# Editing a minibinder against a PIN domain nuclease

The target is a PIN domain nuclease from an Electrothrix toxin-antitoxin system.

Target sequence: MLLLDTCALLMLAGRREDIPDKVIKKLTAQADELFISTISSFEIVLKNRLGKLGLPMSAEEWYCKAVEGYAIEEIPVSSAIAMKSASLPFLHKDPCDRIIIATALEHRMPIITADQIIPQYAGIKVIW

Starting binder sequence: GVDLAAMTLEELVERYNALMDHFLREPGDGLSEIFDALLGEDLKTNEEMAAAIRRVLKQVRRRARAQ

Co-folded model of the target and the binder:
Amino acid sequence: MLLLDTCALLMLAGRREDIPDKVIKKLTAQADELFISTISSFEIVLKNRLGKLGLPMSAEEWYCKAVEGYAIEEIPVSSAIAMKSASLPFLHKDPCDRIIIATALEHRMPIITADQIIPQYAGIKVIW
Amino acid sequence: GVDLAAMTLEELVERYNALMDHFLREPGDGLSEIFDALLGEDLKTNEEMAAAIRRVLKQVRRRARAQ
Repeated sequence: MLLLDTCALLMLAGRREDIPDKVIKKLTAQADELFISTISSFEIVLKNRLGKLGLPMSAEEWYCKAVEGYAIEEIPVSSAIAMKSASLPFLHKDPCDRIIIATALEHRMPIITADQIIPQYAGIKVIW
Repeated sequence: GVDLAAMTLEELVERYNALMDHFLREPGDGLSEIFDALLGEDLKTNEEMAAAIRRVLKQVRRRARAQ
């Protein structure tokens, strides 16, 4: 089971060459075990609305296509995940990234991410 | 249709990536023709196209895990 952060999804979909070849092979081989937090849908739609992320169709359609085509399972933000994210050490300040980290801890999943701060959290395994 | 079981892993990965690239970059009506060219299937909806992409991915997984 592998949890994608928001940036990992965007790289997979539009900048696949920026992902290490070993990580691409792992994502392809474990495609029925790919997960994403629903907070990533919020982040993508918001960034697109703010003009910070260009997409060739509506952000909502693009996100749905990506999740369906890559066979990614969504994990909703539960109360437990939200509360755990608020209790994390203040290494990462971005609320979206904190929710992704809390999701990984709650579900005992490694995170596919290029982020350099996320691996510093106790109990987190990163694949990159 | 195209016989996915006859393809090598490299061919399947190339086909999968091409389908996803078009699927995520093409909002318009030309997408059906692209899927017909790459898969030999007459697909009309995003749901049908996503399902076809996932069939290719399933073959990729089988081959990748066999290695």

All structures and effects on binding described here are computed predictions, plausible but not measured.

## A64K

Placing A64K in helix 3 of the starting binder, the first incumbent, makes predicted binding far weaker. Binder A64 rests against target A29, whereas the lysine design cannot be placed reliably on the target. A long, charged side chain probably fits badly where a methyl group meets a small nonpolar surface.

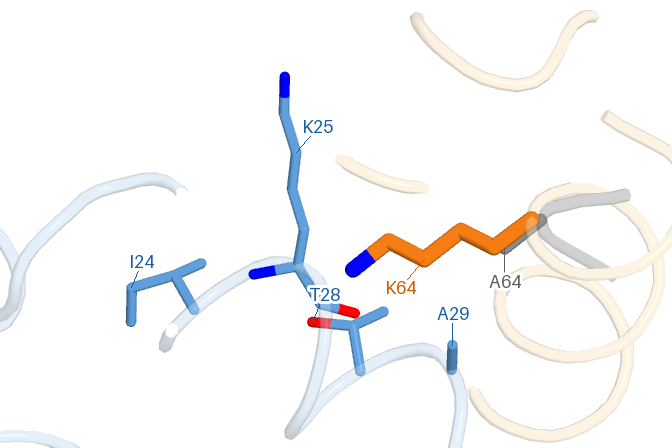
A64K overlaid on the incumbent's pose near target T28 and A29, with the old side chain gray, the new one orange and target residues blue. These views use one predicted model apiece and draw its polar contacts as dashes; the description keeps to bonds found in a majority of the models.

## F23Q and L24M

F23Q and L24M, neighbors in helix 1, give a much poorer predicted binder. Binder F23 lies against target K65 and hydrogen-bonds to it through the backbone, while binder L24 nestles among target A13, W62, K65, A66 and Y70. No dependable complex emerges afterward. Losing either the aromatic ring or leucine's branched shape could be responsible.

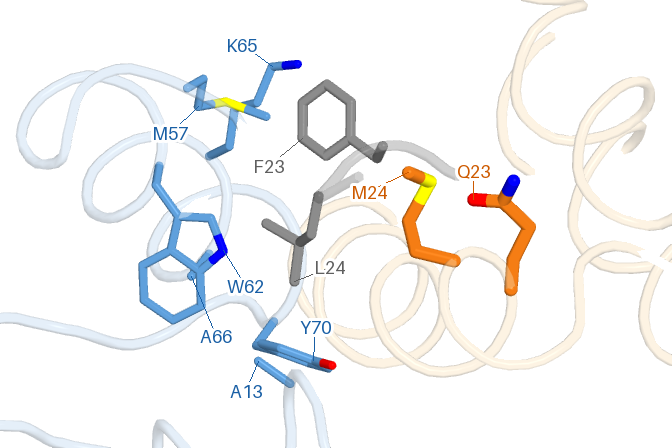
F23Q and L24M overlaid on the incumbent's pose, with target A13, W62, K65, A66 and Y70.

## N17Y and D21L

The predicted effect of N17Y with D21L, also in helix 1, is strongly negative. Both original residues meet target R16, binder D21 through a salt bridge, and the edited design has no clear binding mode. Leucine cannot pair with arginine's charge, a plausible cost, although the bulkier tyrosine may also interfere.

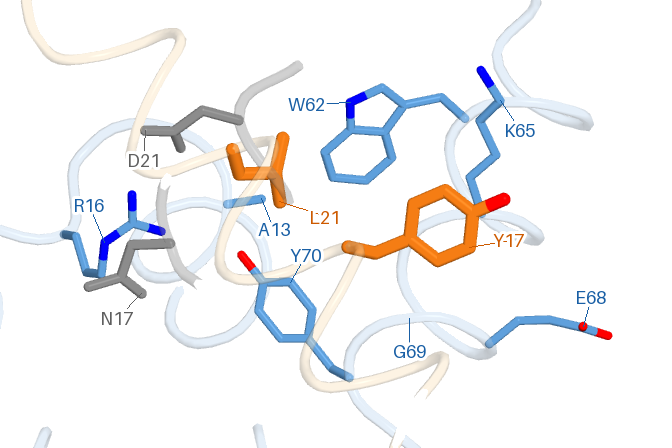
N17Y and D21L superimposed on the incumbent's pose, with target A13, R16 and Y70.

## D21P and R25Q

With D21P and R25Q in helix 1, predicted binding is far weaker. The edits remove the acid that pairs with target R16 and an arginine that only grazes target P56 and M57, leaving the binder's placement uncertain. Proline lacks a backbone amide hydrogen, so it may disturb the helix as well.

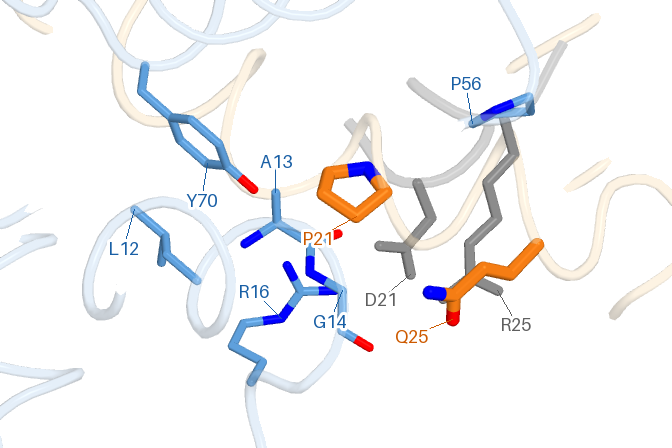
D21P and R25Q overlaid on the incumbent's pose near target R16 and P56.

## Y16H and L24Y

The design carrying Y16H and L24Y in helix 1 is a far poorer predicted binder. Both original side chains touch target Y70, and the new design finds no convincing pose. Tyrosine may be too large for the mostly nonpolar site around binder L24, while histidine offers less hydrophobic surface at position 16.

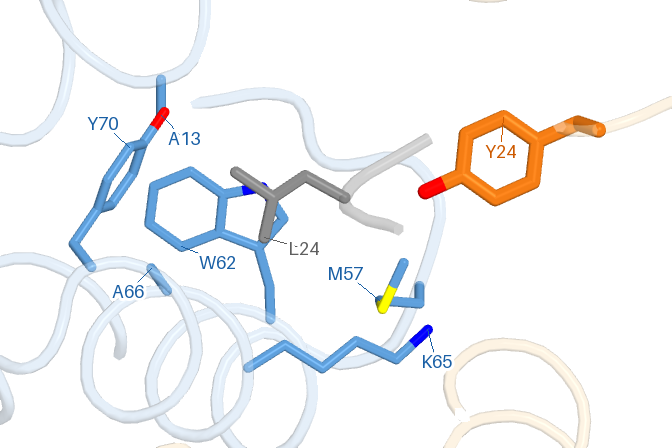
L24Y superimposed on the incumbent's pose among target A13, W62, A66 and Y70.

## V60H and R65K

V60H and R65K, late in helix 3, have a strongly negative predicted effect. In the incumbent, V60 brushes target T28 and R65 forms a salt bridge with target D32; the new contacts cannot be assigned reliably. Lysine preserves the charge, so its shorter reach or the added histidine ring may be at fault.

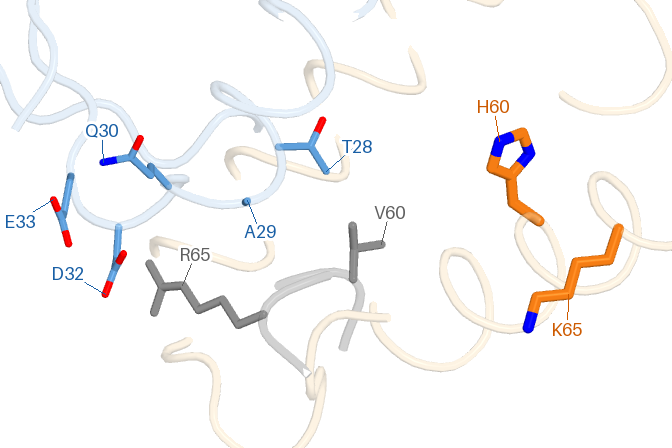
V60H and R65K overlaid on the incumbent's pose beside target T28, A29 and D32.

## F23Y

F23Y, in helix 1, leaves predicted binding about the same, and the starting design remains the incumbent. Tyrosine retains both the packing and the backbone hydrogen bond with target K65, suggesting room for the hydroxyl. Elsewhere, binder N46 loses its hydrogen bond to target E61 without evident cost.

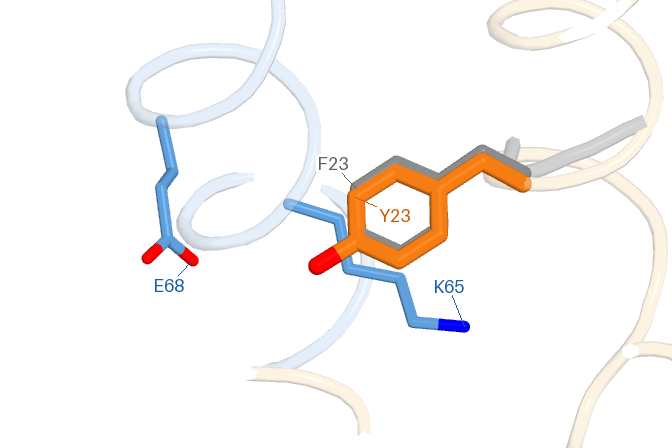
F23Y beside target K65 and E68.

## R61M

Predicted binding becomes much weaker with R61M in helix 3. Binder R61 contacts target A29 and forms a salt bridge with target D32, but the methionine design has no trustworthy pose. Methionine is also long and flexible, which suggests that this site needs arginine's charge or its ability to donate hydrogen bonds.

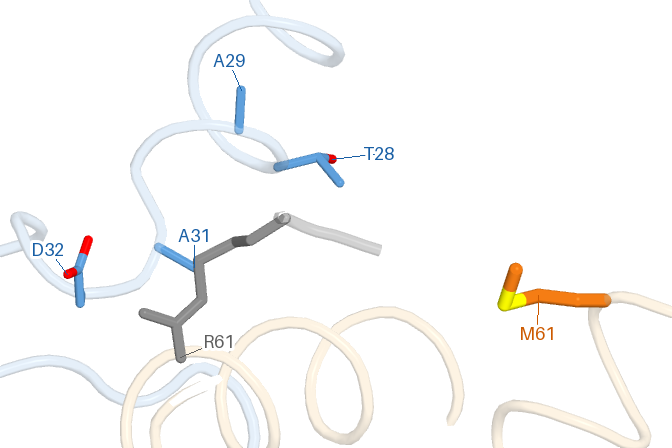
R61M overlaid on the incumbent's pose near target A29 and D32.

## P27V and N46Q

Combining P27V in the loop after helix 1 with N46Q in helix 3 yields a much poorer predicted binder. Binder P27 skims target P56 and M57, and binder N46 hydrogen-bonds to target E61; afterward the whole arrangement is uncertain. Since F23Y sheds that bond harmlessly, its loss alone seems an insufficient explanation.

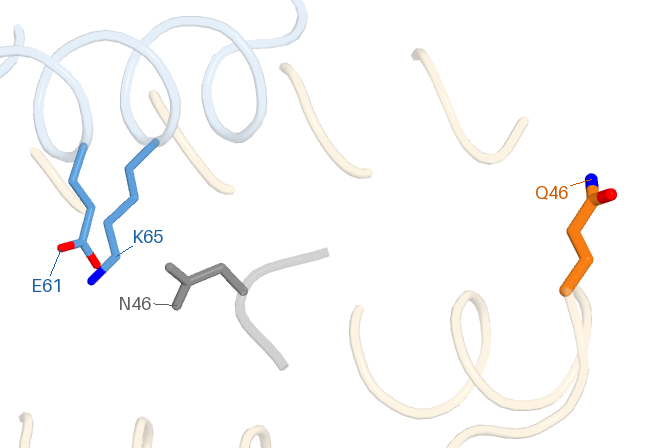
N46Q superimposed on the incumbent's pose near target E61 and K65.

## Y16F

Y16F, in helix 1, makes predicted binding stronger, and this design becomes the incumbent. The ring still lies against target Y70, which binder L57 now reaches too. Removing the hydroxyl may let nonpolar side chains from helices 1 and 3 gather more closely around that tyrosine.

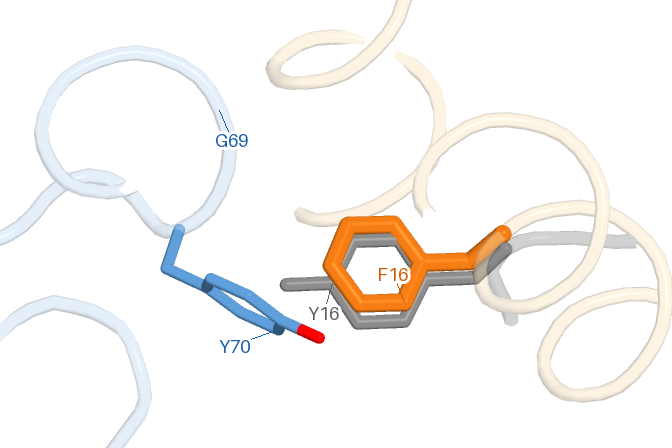
Y16F beside target G69 and Y70.

## E26I and L38Y

For E26I in the loop and L38Y in helix 2, the predicted effect is strongly negative. Binder E26 has a backbone hydrogen bond to target K65, whereas I26 makes no lasting contact, nor does either residue at binder position 38. The binder shifts, and its R54 loses a hydrogen bond to target E68 and contact with target A71. Either edit may act by reshaping the binder.

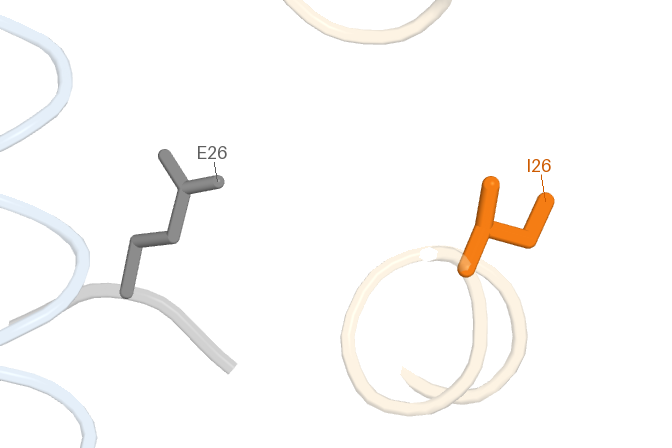
E26I with the incumbent overlaid on the new pose and no target residue near enough to draw.

## P27S and V60I

P27S in the loop and V60I in helix 3 produce a better predicted binder, so both join Y16F in the incumbent. Serine keeps proline's faint contacts with target M57, E61 and K65, but not P56. Isoleucine, like valine, just brushes target T28, and binder R61 loses contact with target A31. These small changes do not explain the gain or single out either edit.

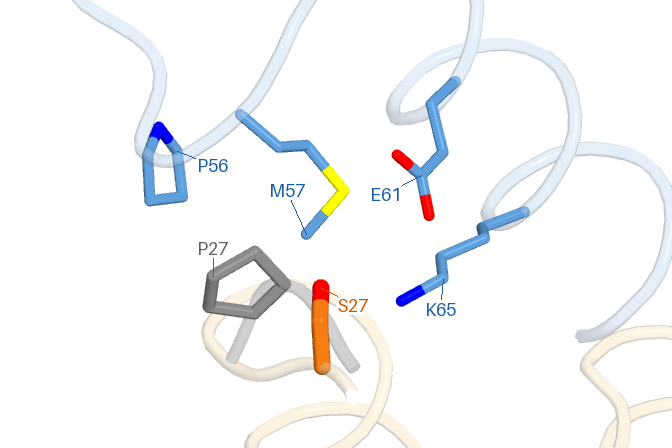
P27S near target P56, M57, E61 and K65.

## D21G and F23L

Predicted binding is weaker with D21G and F23L in helix 1. Glycine gives up the salt bridge to target R16, while leucine preserves the contacts with target K65. Farther away, binder R61 trades its salt bridge with target D32 for hydrogen bonds to the backbone of target L27 and T28, and binder L57 leaves target A31. The missing acid and glycine's low helix propensity are plausible causes, though F23L may contribute.

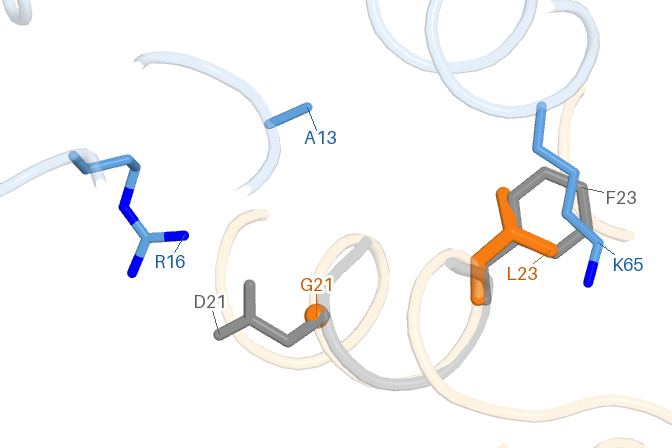
D21G and F23L with target A13, R16 and K65.

## L24P and I53A

L24P in helix 1 and I53A in helix 3 together have a strongly negative predicted effect. Binder L24 fills the site lined by target A13, W62, K65 and A66, and binder I53 covers target G69. With both shortened, no reliable complex is predicted. Lost hydrophobic bulk probably matters, and proline may also distort helix 1.

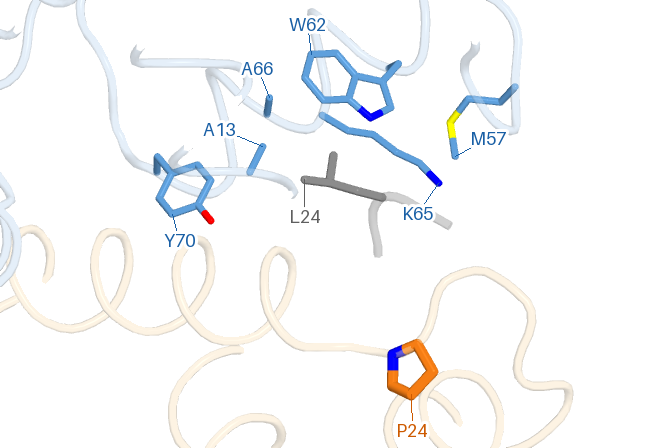
L24P overlaid on the incumbent's pose among target A13, W62, K65 and A66.

## L31A and A50W

The design with L31A in helix 2 and A50W in helix 3 is a far poorer predicted binder. Binder position 31 loses a glancing contact with target K65. Tryptophan spreads over target K65, E68 and G69, where alanine meets only E68, but binder N46, I53 and L57 lose target E61, G69 and A31, respectively. The large ring may prop helix 3 away, or L31A may loosen the binder's fold.

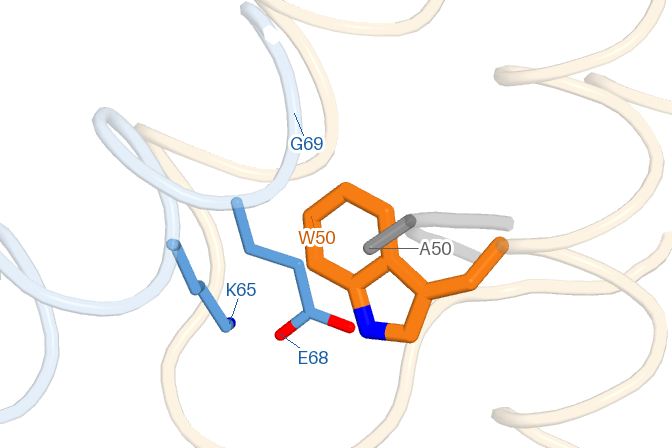
A50W against target K65, E68 and G69.

## A50E and L57A

A50E and L57A, both in helix 3, make predicted binding much weaker. The new glutamate sits close to the like charge of target E68, and alanine cannot reach target A31 and Y70 as binder L57 does. Repulsion, lost packing or both apparently outweigh a new salt bridge between binder R54 and target E68.

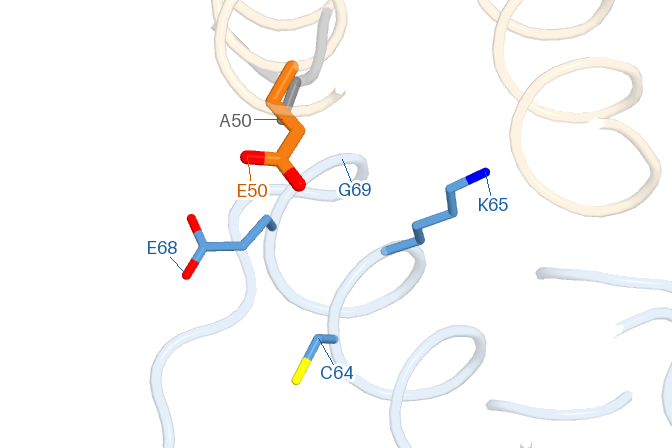
A50E near target K65, E68 and G69.

## A18T and R63K

The predicted effect of A18T in helix 1 with R63K in helix 3 is positive, and both enter the incumbent. Neither position holds a consistent target contact before or after. Binder R54, L57 and I60 gain packing against target E68, T28 and A29, respectively, while binder L57 leaves target A31 and binder R61 loses target D32, salt bridge included. The benefit seems indirect, perhaps a resettling of helix 3, and cannot be assigned to one edit.

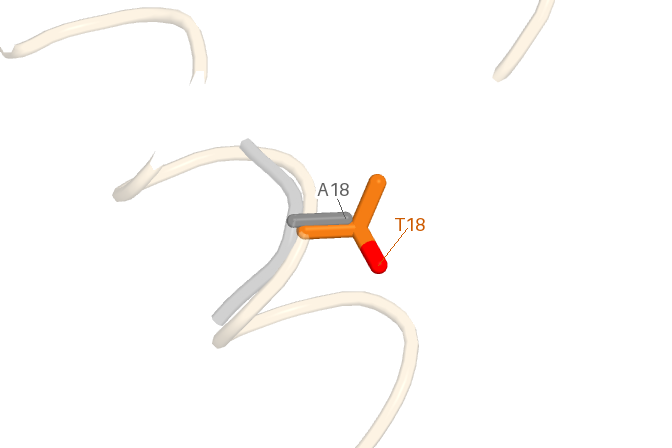
A18T, with no target residue close enough to show.

## F23W and L57S

Pairing F23W in helix 1 with L57S in helix 3 gives a poorer predicted binder. Tryptophan keeps the contacts with target K65 and adds a hydrogen bond to its backbone. Serine gives up leucine's contacts with target T28 and Y70 and merely grazes target A31. Binder R54 and R61 gain salt bridges to target E68 and D32, while binder N46 and R54 lose hydrogen bonds. The new polar contacts may fail to replace leucine's packing, although neither edit is tested alone.

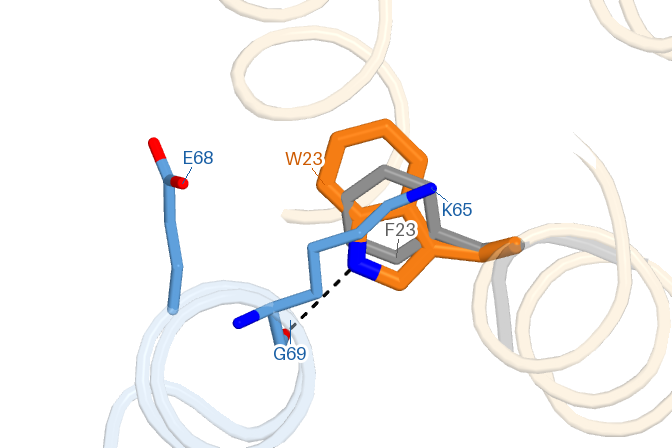
F23W beside target K65, E68 and G69.

## F16G and F23K

With F16G and F23K in helix 1, predicted binding is far weaker. The incumbent's rings lie against target Y70 and K65, respectively, and without them the pose is unresolved. Glycine offers no side chain to cover the tyrosine, and lysine would bring a like charge near target K65; either could be damaging.

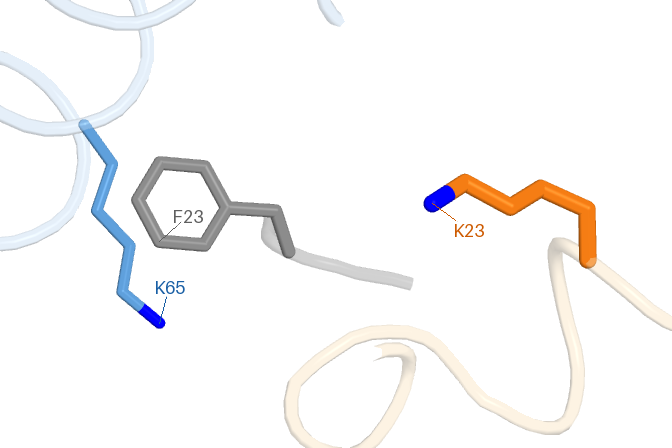
F23K superimposed on the incumbent's pose beside target K65.

## Y16F, A18T, P27S, V60I and R63K together

The best design overall carries these five edits. It is a far better predicted binder than the starting design, and its interface is modelled with confidence.

Final binder sequence: GVDLAAMTLEELVERFNTLMDHFLRESGDGLSEIFDALLGEDLKTNEEMAAAIRRVLKQIRRKARAQ

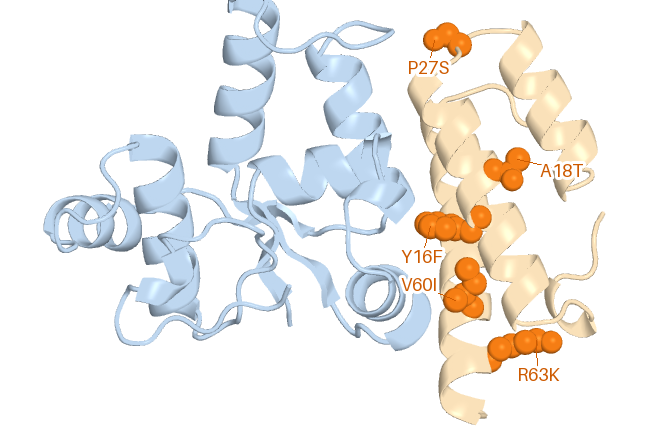
The whole final complex, with the target pale blue, the binder pale orange and side chains that differ from the start as orange spheres.

The predictions favor a nonpolar face on binder helices 1 and 3, centered on target G69 and Y70. Binder F16, M20, I53 and L57 cover that patch, with phenylalanine preferred to tyrosine at 16, and binder L24 occupies the neighboring site by target W62. Binder position 23 accepts phenylalanine or tyrosine against target K65. Alanine suits binder position 64, opposite target A29, and probably 50, opposite target E68.

Around this face, the favored designs keep complementary polar groups: binder D21 for target R16, binder R54 for the backbone of target E68, and binder R65 for target D32. Arginine is preferred to methionine at binder position 61, where it ends up hydrogen-bonding to the backbone of target L27, T28 and A31.

The predictions argue against lysine at binder position 64. Less certainly, because the evidence comes from paired edits, they also discourage proline or glycine in the contacting stretch of helix 1, bulk or negative charge at 50, and trimming the binder's hydrophobic side chains at 24, 53 and 57.